The target was a response regulator transcription factor from Salinicola, possibly just one domain of it: MAELHLLIHGEGALSLESWRRYLVRRCQRVTLFHRVEQAVPAVEAGDVNALILLAGGDDFSNSLETLRRLRDRLELPILVIADVMSSGHAARFLDAGADDFLAADTDAREVLARVRCKCRRSNTPPGLVISAGGLMIDMTTMEVRWQGLTIHPSAKELLILKALASQPYRVFTKAQLEQILYGAGFCAKSNTIQVFIHALRKMTHRDAILTVRGVGYCLGPAPA

The starting design was a 63-residue minibinder: SEEAEEEAEEFEELAEKIQEALYKLISKAAKESPELYKELLEAFEAFAVFVHKKLEEMEKKAQ

Predicted complex (target, then binder):
Amino acid sequence: MAELHLLIHGEGALSLESWRRYLVRRCQRVTLFHRVEQAVPAVEAGDVNALILLAGGDDFSNSLETLRRLRDRLELPILVIADVMSSGHAARFLDAGADDFLAADTDAREVLARVRCKCRRSNTPPGLVISAGGLMIDMTTMEVRWQGLTIHPSAKELLILKALASQPYRVFTKAQLEQILYGAGFCAKSNTIQVFIHALRKMTHRDAILTVRGVGYCLGPAPA
Amino acid sequence: SEEAEEEAEEFEELAEKIQEALYKLISKAAKESPELYKELLEAFEAFAVFVHKKLEEMEKKAQ
């Protein structure tokens, strides 16, 4: 079973931390975000499969607005979970762009099954091949090639490669790469990023990843 | 402030376009001219340092 990485946002009475803990027991990775502007970079930087919007309180207007802003900018599956306060709200959320609408008392196994179902039926970006700078990453099979030769990065090394290859001319700071690997608020005490970069260069080429001194790392331009 | 954040986002978007253009030129030069490749790579790195420093300055002024 492929691992799921979910983004979760919540408003109103539904406890965001309680839902994070509820879902993390049954899937591999759950990341919280608080502002819509944070969701777009997180989706582009990470291997995110779906977004869960916790719609709560007596006034769903803010949750509907949030959903519309998310849908305008993101194509991944978005599932809304809400207290069942009124039967008319499901249609409003679905018309606004939600892929599913679920009651807050829905079992976590059903929630995850619906997420997996929507991911199989959607045109999710991780299902595409990323090709840049001599790298090819098949997100369906997780096969990685460097200049046509298969390489075998670890899970964390692959996350770095995906980030760099998705935005090949962007220079990622150490902190940005750490956020991609470990989530917001993490503070590593070691030079873990430098170790991963070293390993990636050994399996590819020293020029496959550029170090920009004082700034960070980017994918090396395509070699001849 | 929101105005300073918007200015930083606009600057970052422009910087990305310039970085993309330089990156593509570097890729072409890799096959044709080692001297041009080196010069363009140095320019790309210098621009990235400038962008980083400028964004840090804009963030400090936003506070």

The site comprised target loops around Tyr169 and Pro221 and neighbouring strands bearing Leu210, Val212, Val215 and Cys218. Binder helix 1 lay mainly against the loops, and helix 2 against the strands. All structures and binding effects described here were computed, not measured. Each mutant was made from, and compared with, the best design so far, called the reference.

## Mutant 1: positions 20, 31, 49 and 52

The binder received Glu20→Tyr, Lys31→Leu, Val49→Met and His52→Val. Glu20 had rested against target Tyr169, and Val49 and His52 against target Val215, while Lys31 had no lasting contact. Predicted binding was reduced. The mutant could not be placed reliably on the target, so disturbed packing around Val215 was only one possible cause.

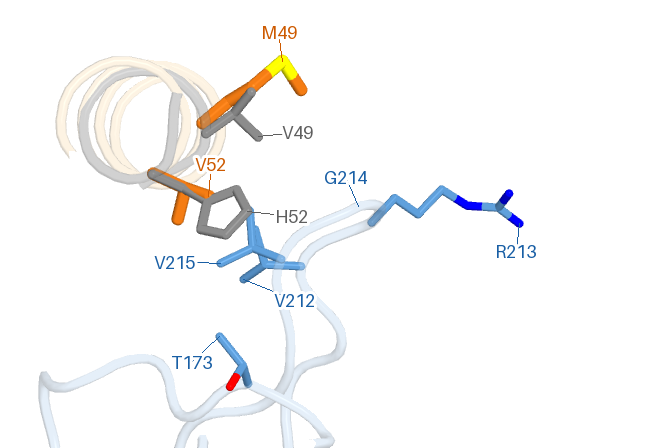
Val49→Met and His52→Val overlaid on the reference pose near target Val212 and Val215, with old side chains gray, new ones orange and target residues blue. These views use one predicted model apiece and draw its polar contacts as dashes; the discussion ignores those that don't recur across predictions.

## Mutant 2: position 23

Tyr23→Leu replaced a binder ring that nestled among target Pro168, Tyr169, Leu219, Gly220 and Pro221, with hydrogen bonds to the backbone of Leu219 and Gly220. The mutant ranked far worse, and its position was uncertain. Leucine, shorter and lacking a hydroxyl, probably could neither fill the space nor satisfy those backbone groups.

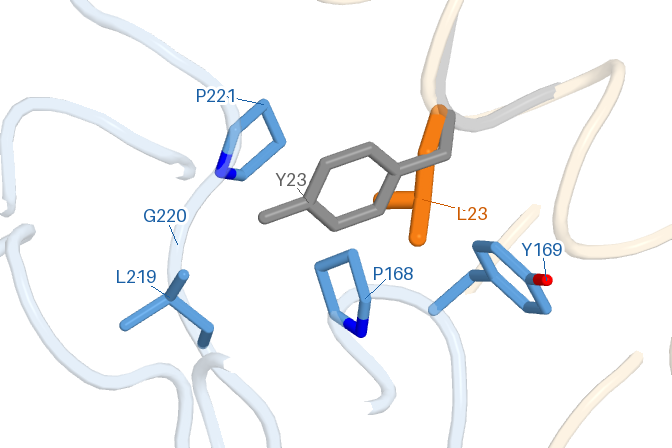
Tyr23→Leu overlaid on the reference pose among target Pro168, Tyr169, Leu219, Gly220 and Pro221.

## Mutant 3: positions 26, 27, 49 and 52

Ile26→Leu, Ser27→Asn, Val49→Ile and His52→Pro came together. Ile26 had leaned on target Pro221, Ser27 had grazed Pro221 and Ala222, and the other two had touched target Val215. Computed binding went down, with no dependable pose. Proline lacks the amide hydrogen used in helical bonding and may have distorted helix 2, though its effect was not isolated.

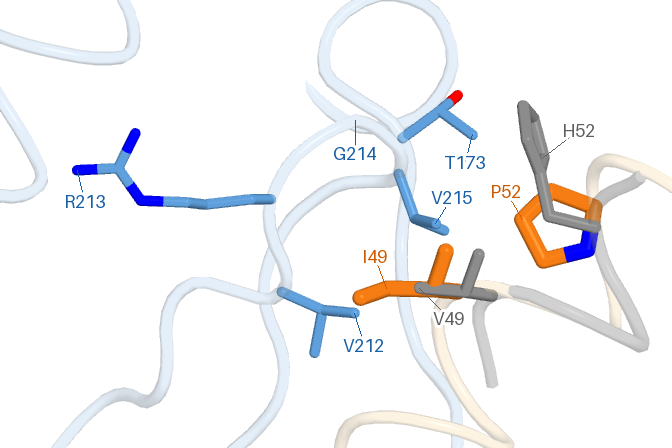
Val49→Ile and His52→Pro overlaid on the reference pose near target Val212 and Val215.

## Mutant 4: position 23

Tyr23→Phe kept the binder's ring but removed the hydroxyl that had bonded to the backbone of target Leu219 and Gly220. This ranked worse, and no trustworthy pose emerged. The loss was smaller than with leucine, suggesting that ring and hydroxyl each contributed.

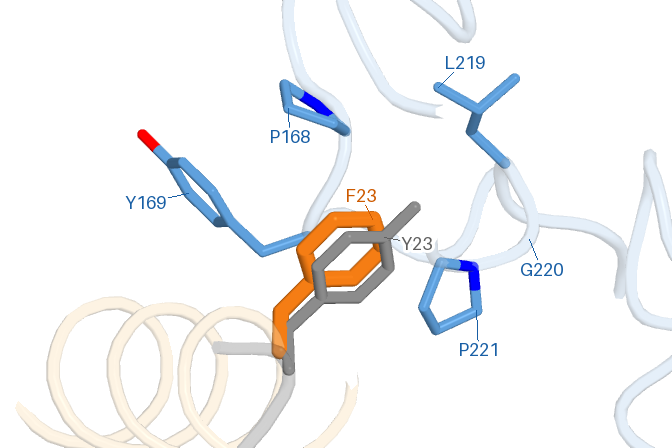
Tyr23→Phe beside target Tyr169, Leu219, Gly220 and Pro221.

## Mutant 5: positions 19, 20 and 48

The swaps were Gln19→Arg, Glu20→Asp and Ala48→Leu. Gln19 had hydrogen-bonded to the backbone of target Tyr169, Glu20 had lain against that residue, and Ala48 had brushed target Val171, Val212 and Val215. Predicted binding fell sharply. With the pose unresolved, a lost hydrogen bond and crowding by the larger leucine both remained plausible.

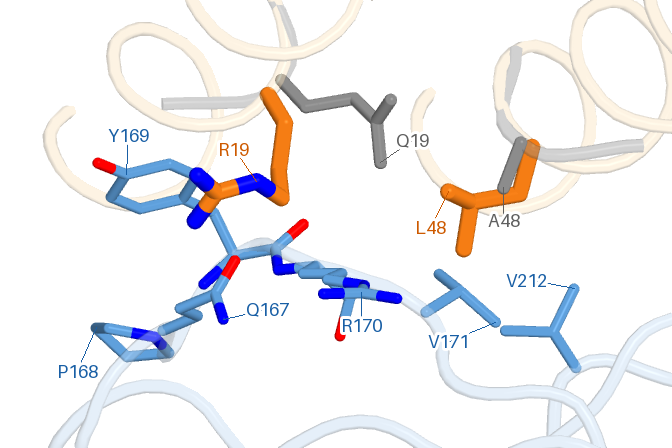
Ala48→Leu and Gln19→Arg overlaid on the reference pose near target Tyr169, Val171 and Val212.

## Mutant 6: position 30

Ala30→Arg lengthened a helix 1 side chain that had only skimmed target Ala222. Predicted binding improved, and this mutant replaced the starting design as the reference. Arg30 formed a salt bridge with target Asp207, hydrogen-bonded to the backbone of Pro221 and lay along Ala222 and Pro223. The binder shifted, separating its Leu41 from target Leu210. Arginine's reach and charge probably outweighed that loss, at least in this sequence.

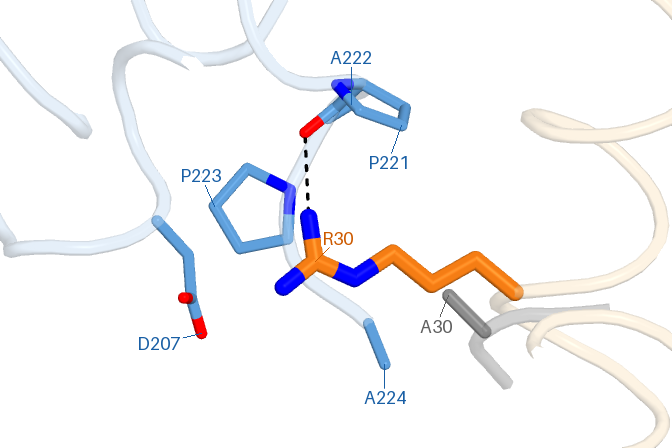
Ala30→Arg with target Asp207, Pro221, Ala222 and Pro223.

## Mutant 7: position 20

Glu20→Arg reversed the charge of a binder residue resting on target Tyr169. Computed binding went up, and the swap was carried forward. Arg20 both touched Tyr169 and hydrogen-bonded to it. Binder Glu16 gained a hydrogen bond to the same tyrosine and Phe44 came into contact with it, although Gln19 lost its backbone bond. Arginine's flat, hydrogen-donating tip suits tyrosine, which may explain the gain.

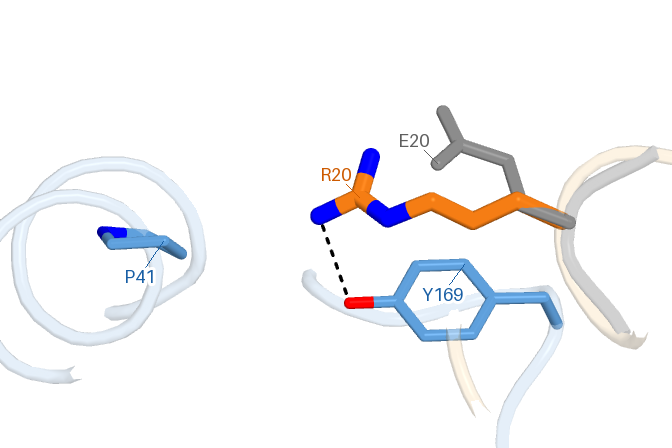
Glu20→Arg near target Tyr169 and Pro41, with the old binder overlaid on the new pose.

## Mutant 8: positions 9, 19, 30 and 37

This mutant combined Glu9→Leu, Gln19→Glu, Arg30→Asn and Tyr37→Phe. Glu9 had no regular partner, Gln19 had touched target Tyr169, Arg30 had engaged target Asp207 and the Pro221 loop, and Tyr37 had met Pro221. It ranked far worse and could not be positioned with confidence. Asparagine cannot form a salt bridge, but the new negative charge beside Tyr169 or the other swaps could equally have been responsible.

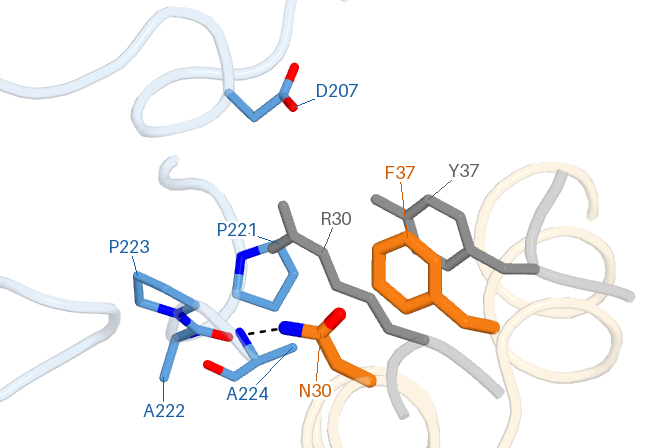
Arg30→Asn and Tyr37→Phe near target Asp207, Pro221 and Pro223.

## Mutant 9: positions 16, 19, 27 and 44

Next came Glu16→Thr, Gln19→Ser, Ser27→Thr and Phe44→Ile. Glu16, Gln19 and Phe44 had all contacted target Tyr169, with Phe44 also reaching target Val171 and Cys218; Ser27 had grazed Pro221. The set was predicted to diminish binding greatly and gave no reliable pose. Smaller side chains may have uncovered Tyr169, and threonine's branching near the backbone also tends to weaken helices.

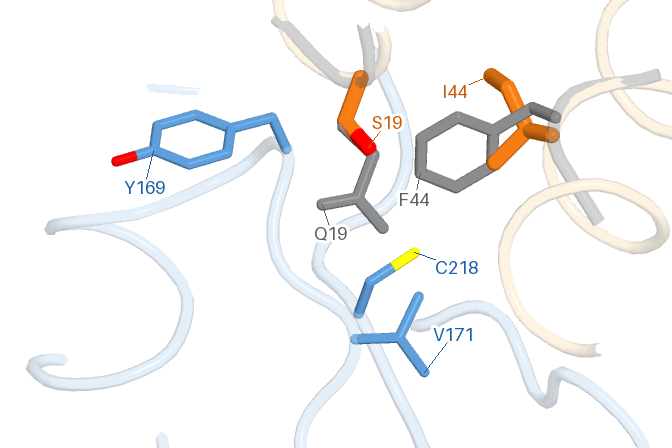
Phe44→Ile and Gln19→Ser overlaid on the reference pose by target Tyr169, Val171 and Cys218.

## Mutant 10: positions 16, 25, 45 and 50

Glu16→Leu was joined by Leu25→Ala, Glu45→Lys and Phe50→Trp. Glu16 had touched and hydrogen-bonded to target Tyr169, Glu45 had rested on target Val212, and the others had no stable contact. The mutant ranked better and became the reference.

Leu16 lay against target Tyr169 and Arg170, Lys45 stayed on Val212, and Ala25 and Trp50 remained unengaged. Binder Gln19 regained its backbone bond to Tyr169, while Arg30 lost its salt bridge and its packing against Pro221. Leucine's nonpolar cover for Tyr169 may have helped, but the four swaps were not separated.

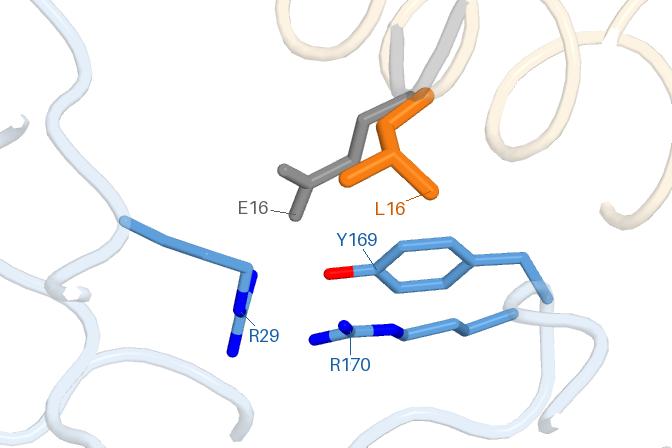
Glu16→Leu near target Tyr169 and Arg170, with the old binder overlaid on the new pose.

## Mutant 11: positions 9, 10 and 30

Glu9→Arg, Glu10→Asp and Arg30→Leu all fell in helix 1. Glu9 had brushed target Arg25, Glu10 had formed a salt bridge with target Arg21, and Arg30 had bonded to the backbone of target Pro221 and Ala222. Predicted binding was reduced.

Arg9 and Asp10 found no steady partners, and Leu30 touched only Pro223. The binder shifted, gaining packing around target Pro168 and Tyr169 but losing the hydrogen bonds from its Gln19 and Arg20. Trading polar contacts for packing was probably unfavorable here.

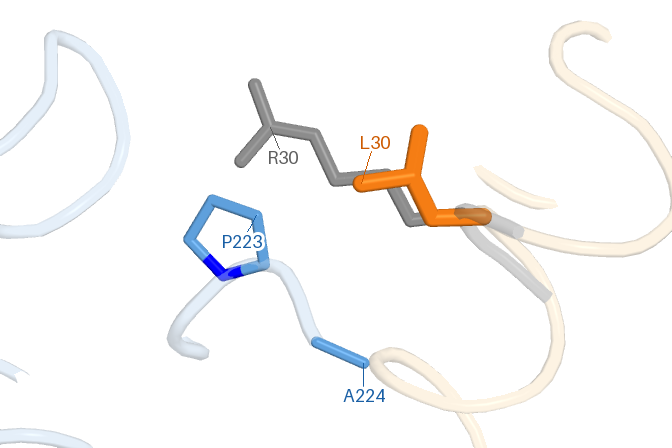
Arg30→Leu near target Pro223 and Ala224, with the old binder overlaid on the new pose.

## Mutant 12: positions 17, 27 and 43

Of the binder residues changed by Lys17→Glu, Ser27→Ala and Ala43→Ile, only Ser27 had reached the target, lightly, at Pro221. Predicted binding was essentially unchanged, so the reference stood. Ala27 kept that glancing contact and the others gained none, consistent with minor roles at the interface.

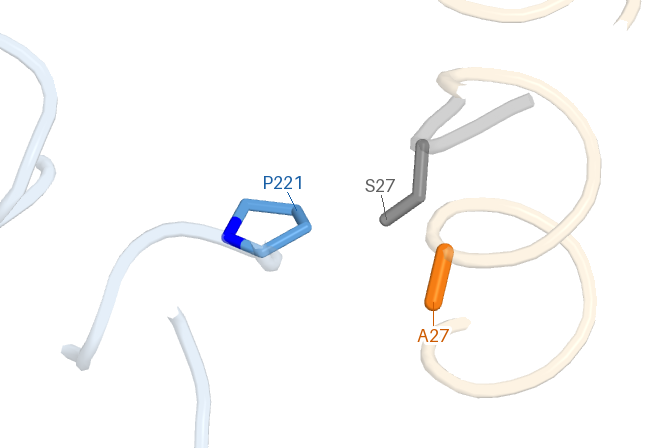
Ser27→Ala beside target Pro221.

## Mutant 13: positions 9, 16 and 45

The binder took Glu9→Ile, Leu16→Val and Lys45→Gln. Glu9 had skimmed target Arg25, Leu16 had covered target Tyr169 and Arg170, and Lys45 had leaned on target Val212. Computed binding dropped steeply. Ile9 made no lasting contact, Val16 reached only Tyr169, and Gln45 merely grazed target Leu210, Thr211 and Val212. Looser packing by both helices was a likely cause.

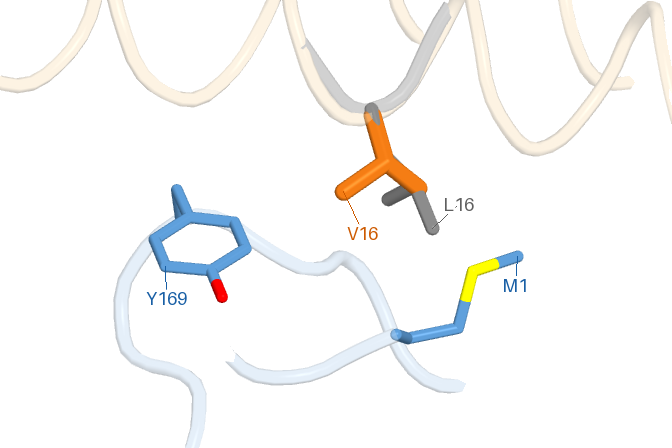
Leu16→Val near target Tyr169 and Met1, with the old binder overlaid on the new pose.

## Mutant 14: position 21

Ala21→Thr altered a helix 1 residue with no consistent target contact. The mutant ranked about the same and was not kept. Threonine found no partner either, presumably leaving the interface undisturbed.

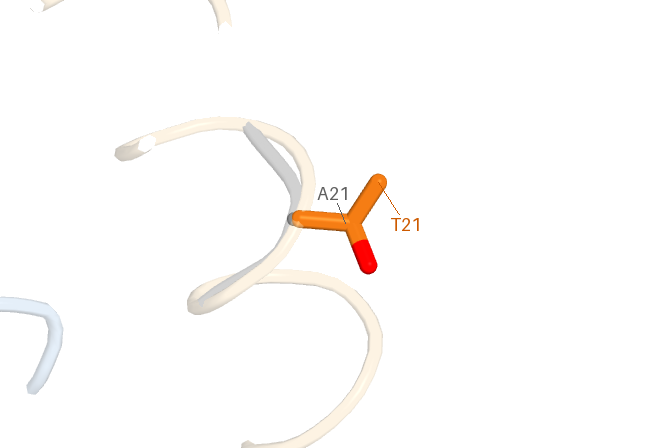
Ala21→Thr with the old binder overlaid on the new pose and no target residue close enough to draw.

## Mutant 15: positions 17, 26 and 59

Lys17→Glu, Ile26→Met and Glu59→Lys were made together. Only Ile26 had held a target contact, with Pro221. The swaps were predicted to boost binding, and all entered the reference. Met26 still lay on Pro221, Glu17 and Lys59 had no steady partners, and binder Arg30 lost its hold on target Ala222. These contacts did not explain the gain, though flexible methionine may have fitted the proline ring better.

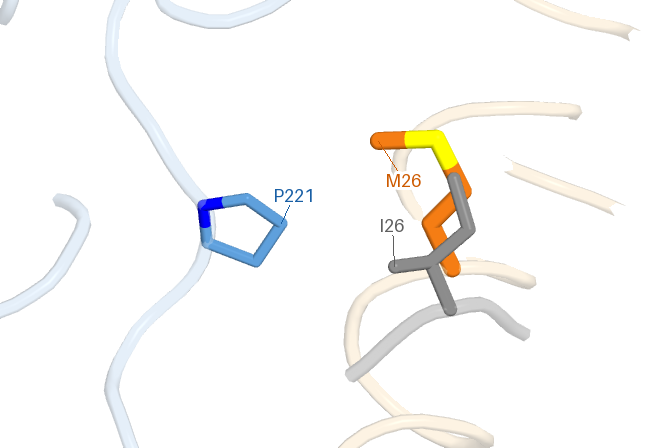
Ile26→Met beside target Pro221.

## Mutant 16: positions 6, 14, 30 and 51

Glu6→Lys, Leu14→Ile, Arg30→Ala and Val51→Ala included one interface residue. In this reference, Arg30 again paired with target Asp207, bonded to the backbone of Pro221 and touched Pro221 and Pro223. Computed binding stayed about level, and the reference was retained. Ala30 settled against target Ala222, while the others remained unengaged. Arginine therefore seemed dispensable in this sequence, unless the accompanying swaps compensated.

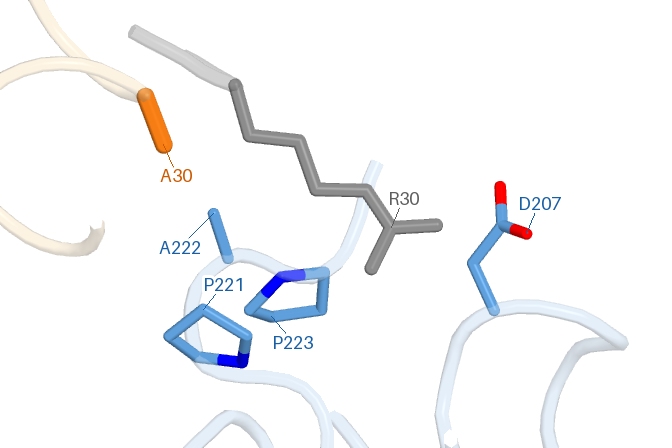
Arg30→Ala with target Asp207, Pro221, Ala222 and Pro223.

## The resulting design and what the target favored

Mutant 15 was the best overall and ranked far better than the start: SEEAEEEAEEFEELALEIQRALYKAMSKARKESPELYKELLEAFKAFAVWVHKKLEEMKKKAQ

It carried Glu16→Leu, Lys17→Glu, Glu20→Arg, Leu25→Ala, Ile26→Met, Ala30→Arg, Glu45→Lys, Phe50→Trp and Glu59→Lys. Its interface was predicted with confidence and included a salt bridge from binder Glu12 to target Arg170.

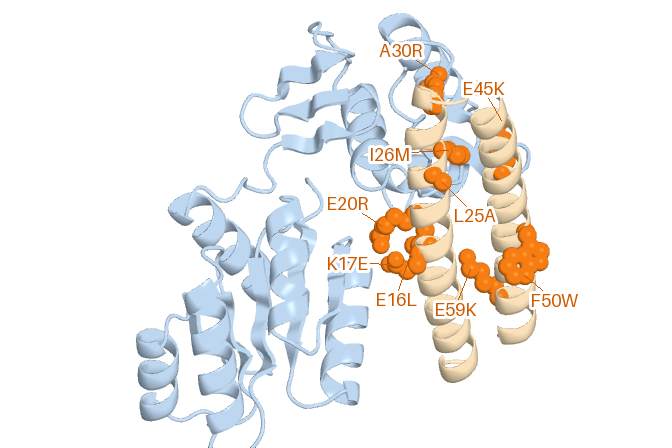
The whole final complex, with the target pale blue, the binder pale orange and side chains that differ from the start as orange spheres.

The predictions most clearly favored tyrosine at binder position 23, with its ring against the target loops and its hydroxyl bonded to their backbone. They also favored surrounding target Tyr169, with arginine at binder position 20 and, on evidence from combined swaps, leucine at 16, glutamine at 19 and phenylalanine at 44.

Along the target's Pro221 loop, the best design used Met26, Arg30 and Tyr37. Arginine at 30 improved predicted binding on its own, although alanine was later tolerated. On helix 2, Lys45 covered target Val212, and Val49 and His52 covered Val215, but none was tested alone.

The predictions argued against replacing binder Tyr23, even with phenylalanine. Less directly, they disfavored shorter or β-branched side chains around target Tyr169, asparagine or leucine at binder position 30, extra bulk at 48 and proline within helix 2.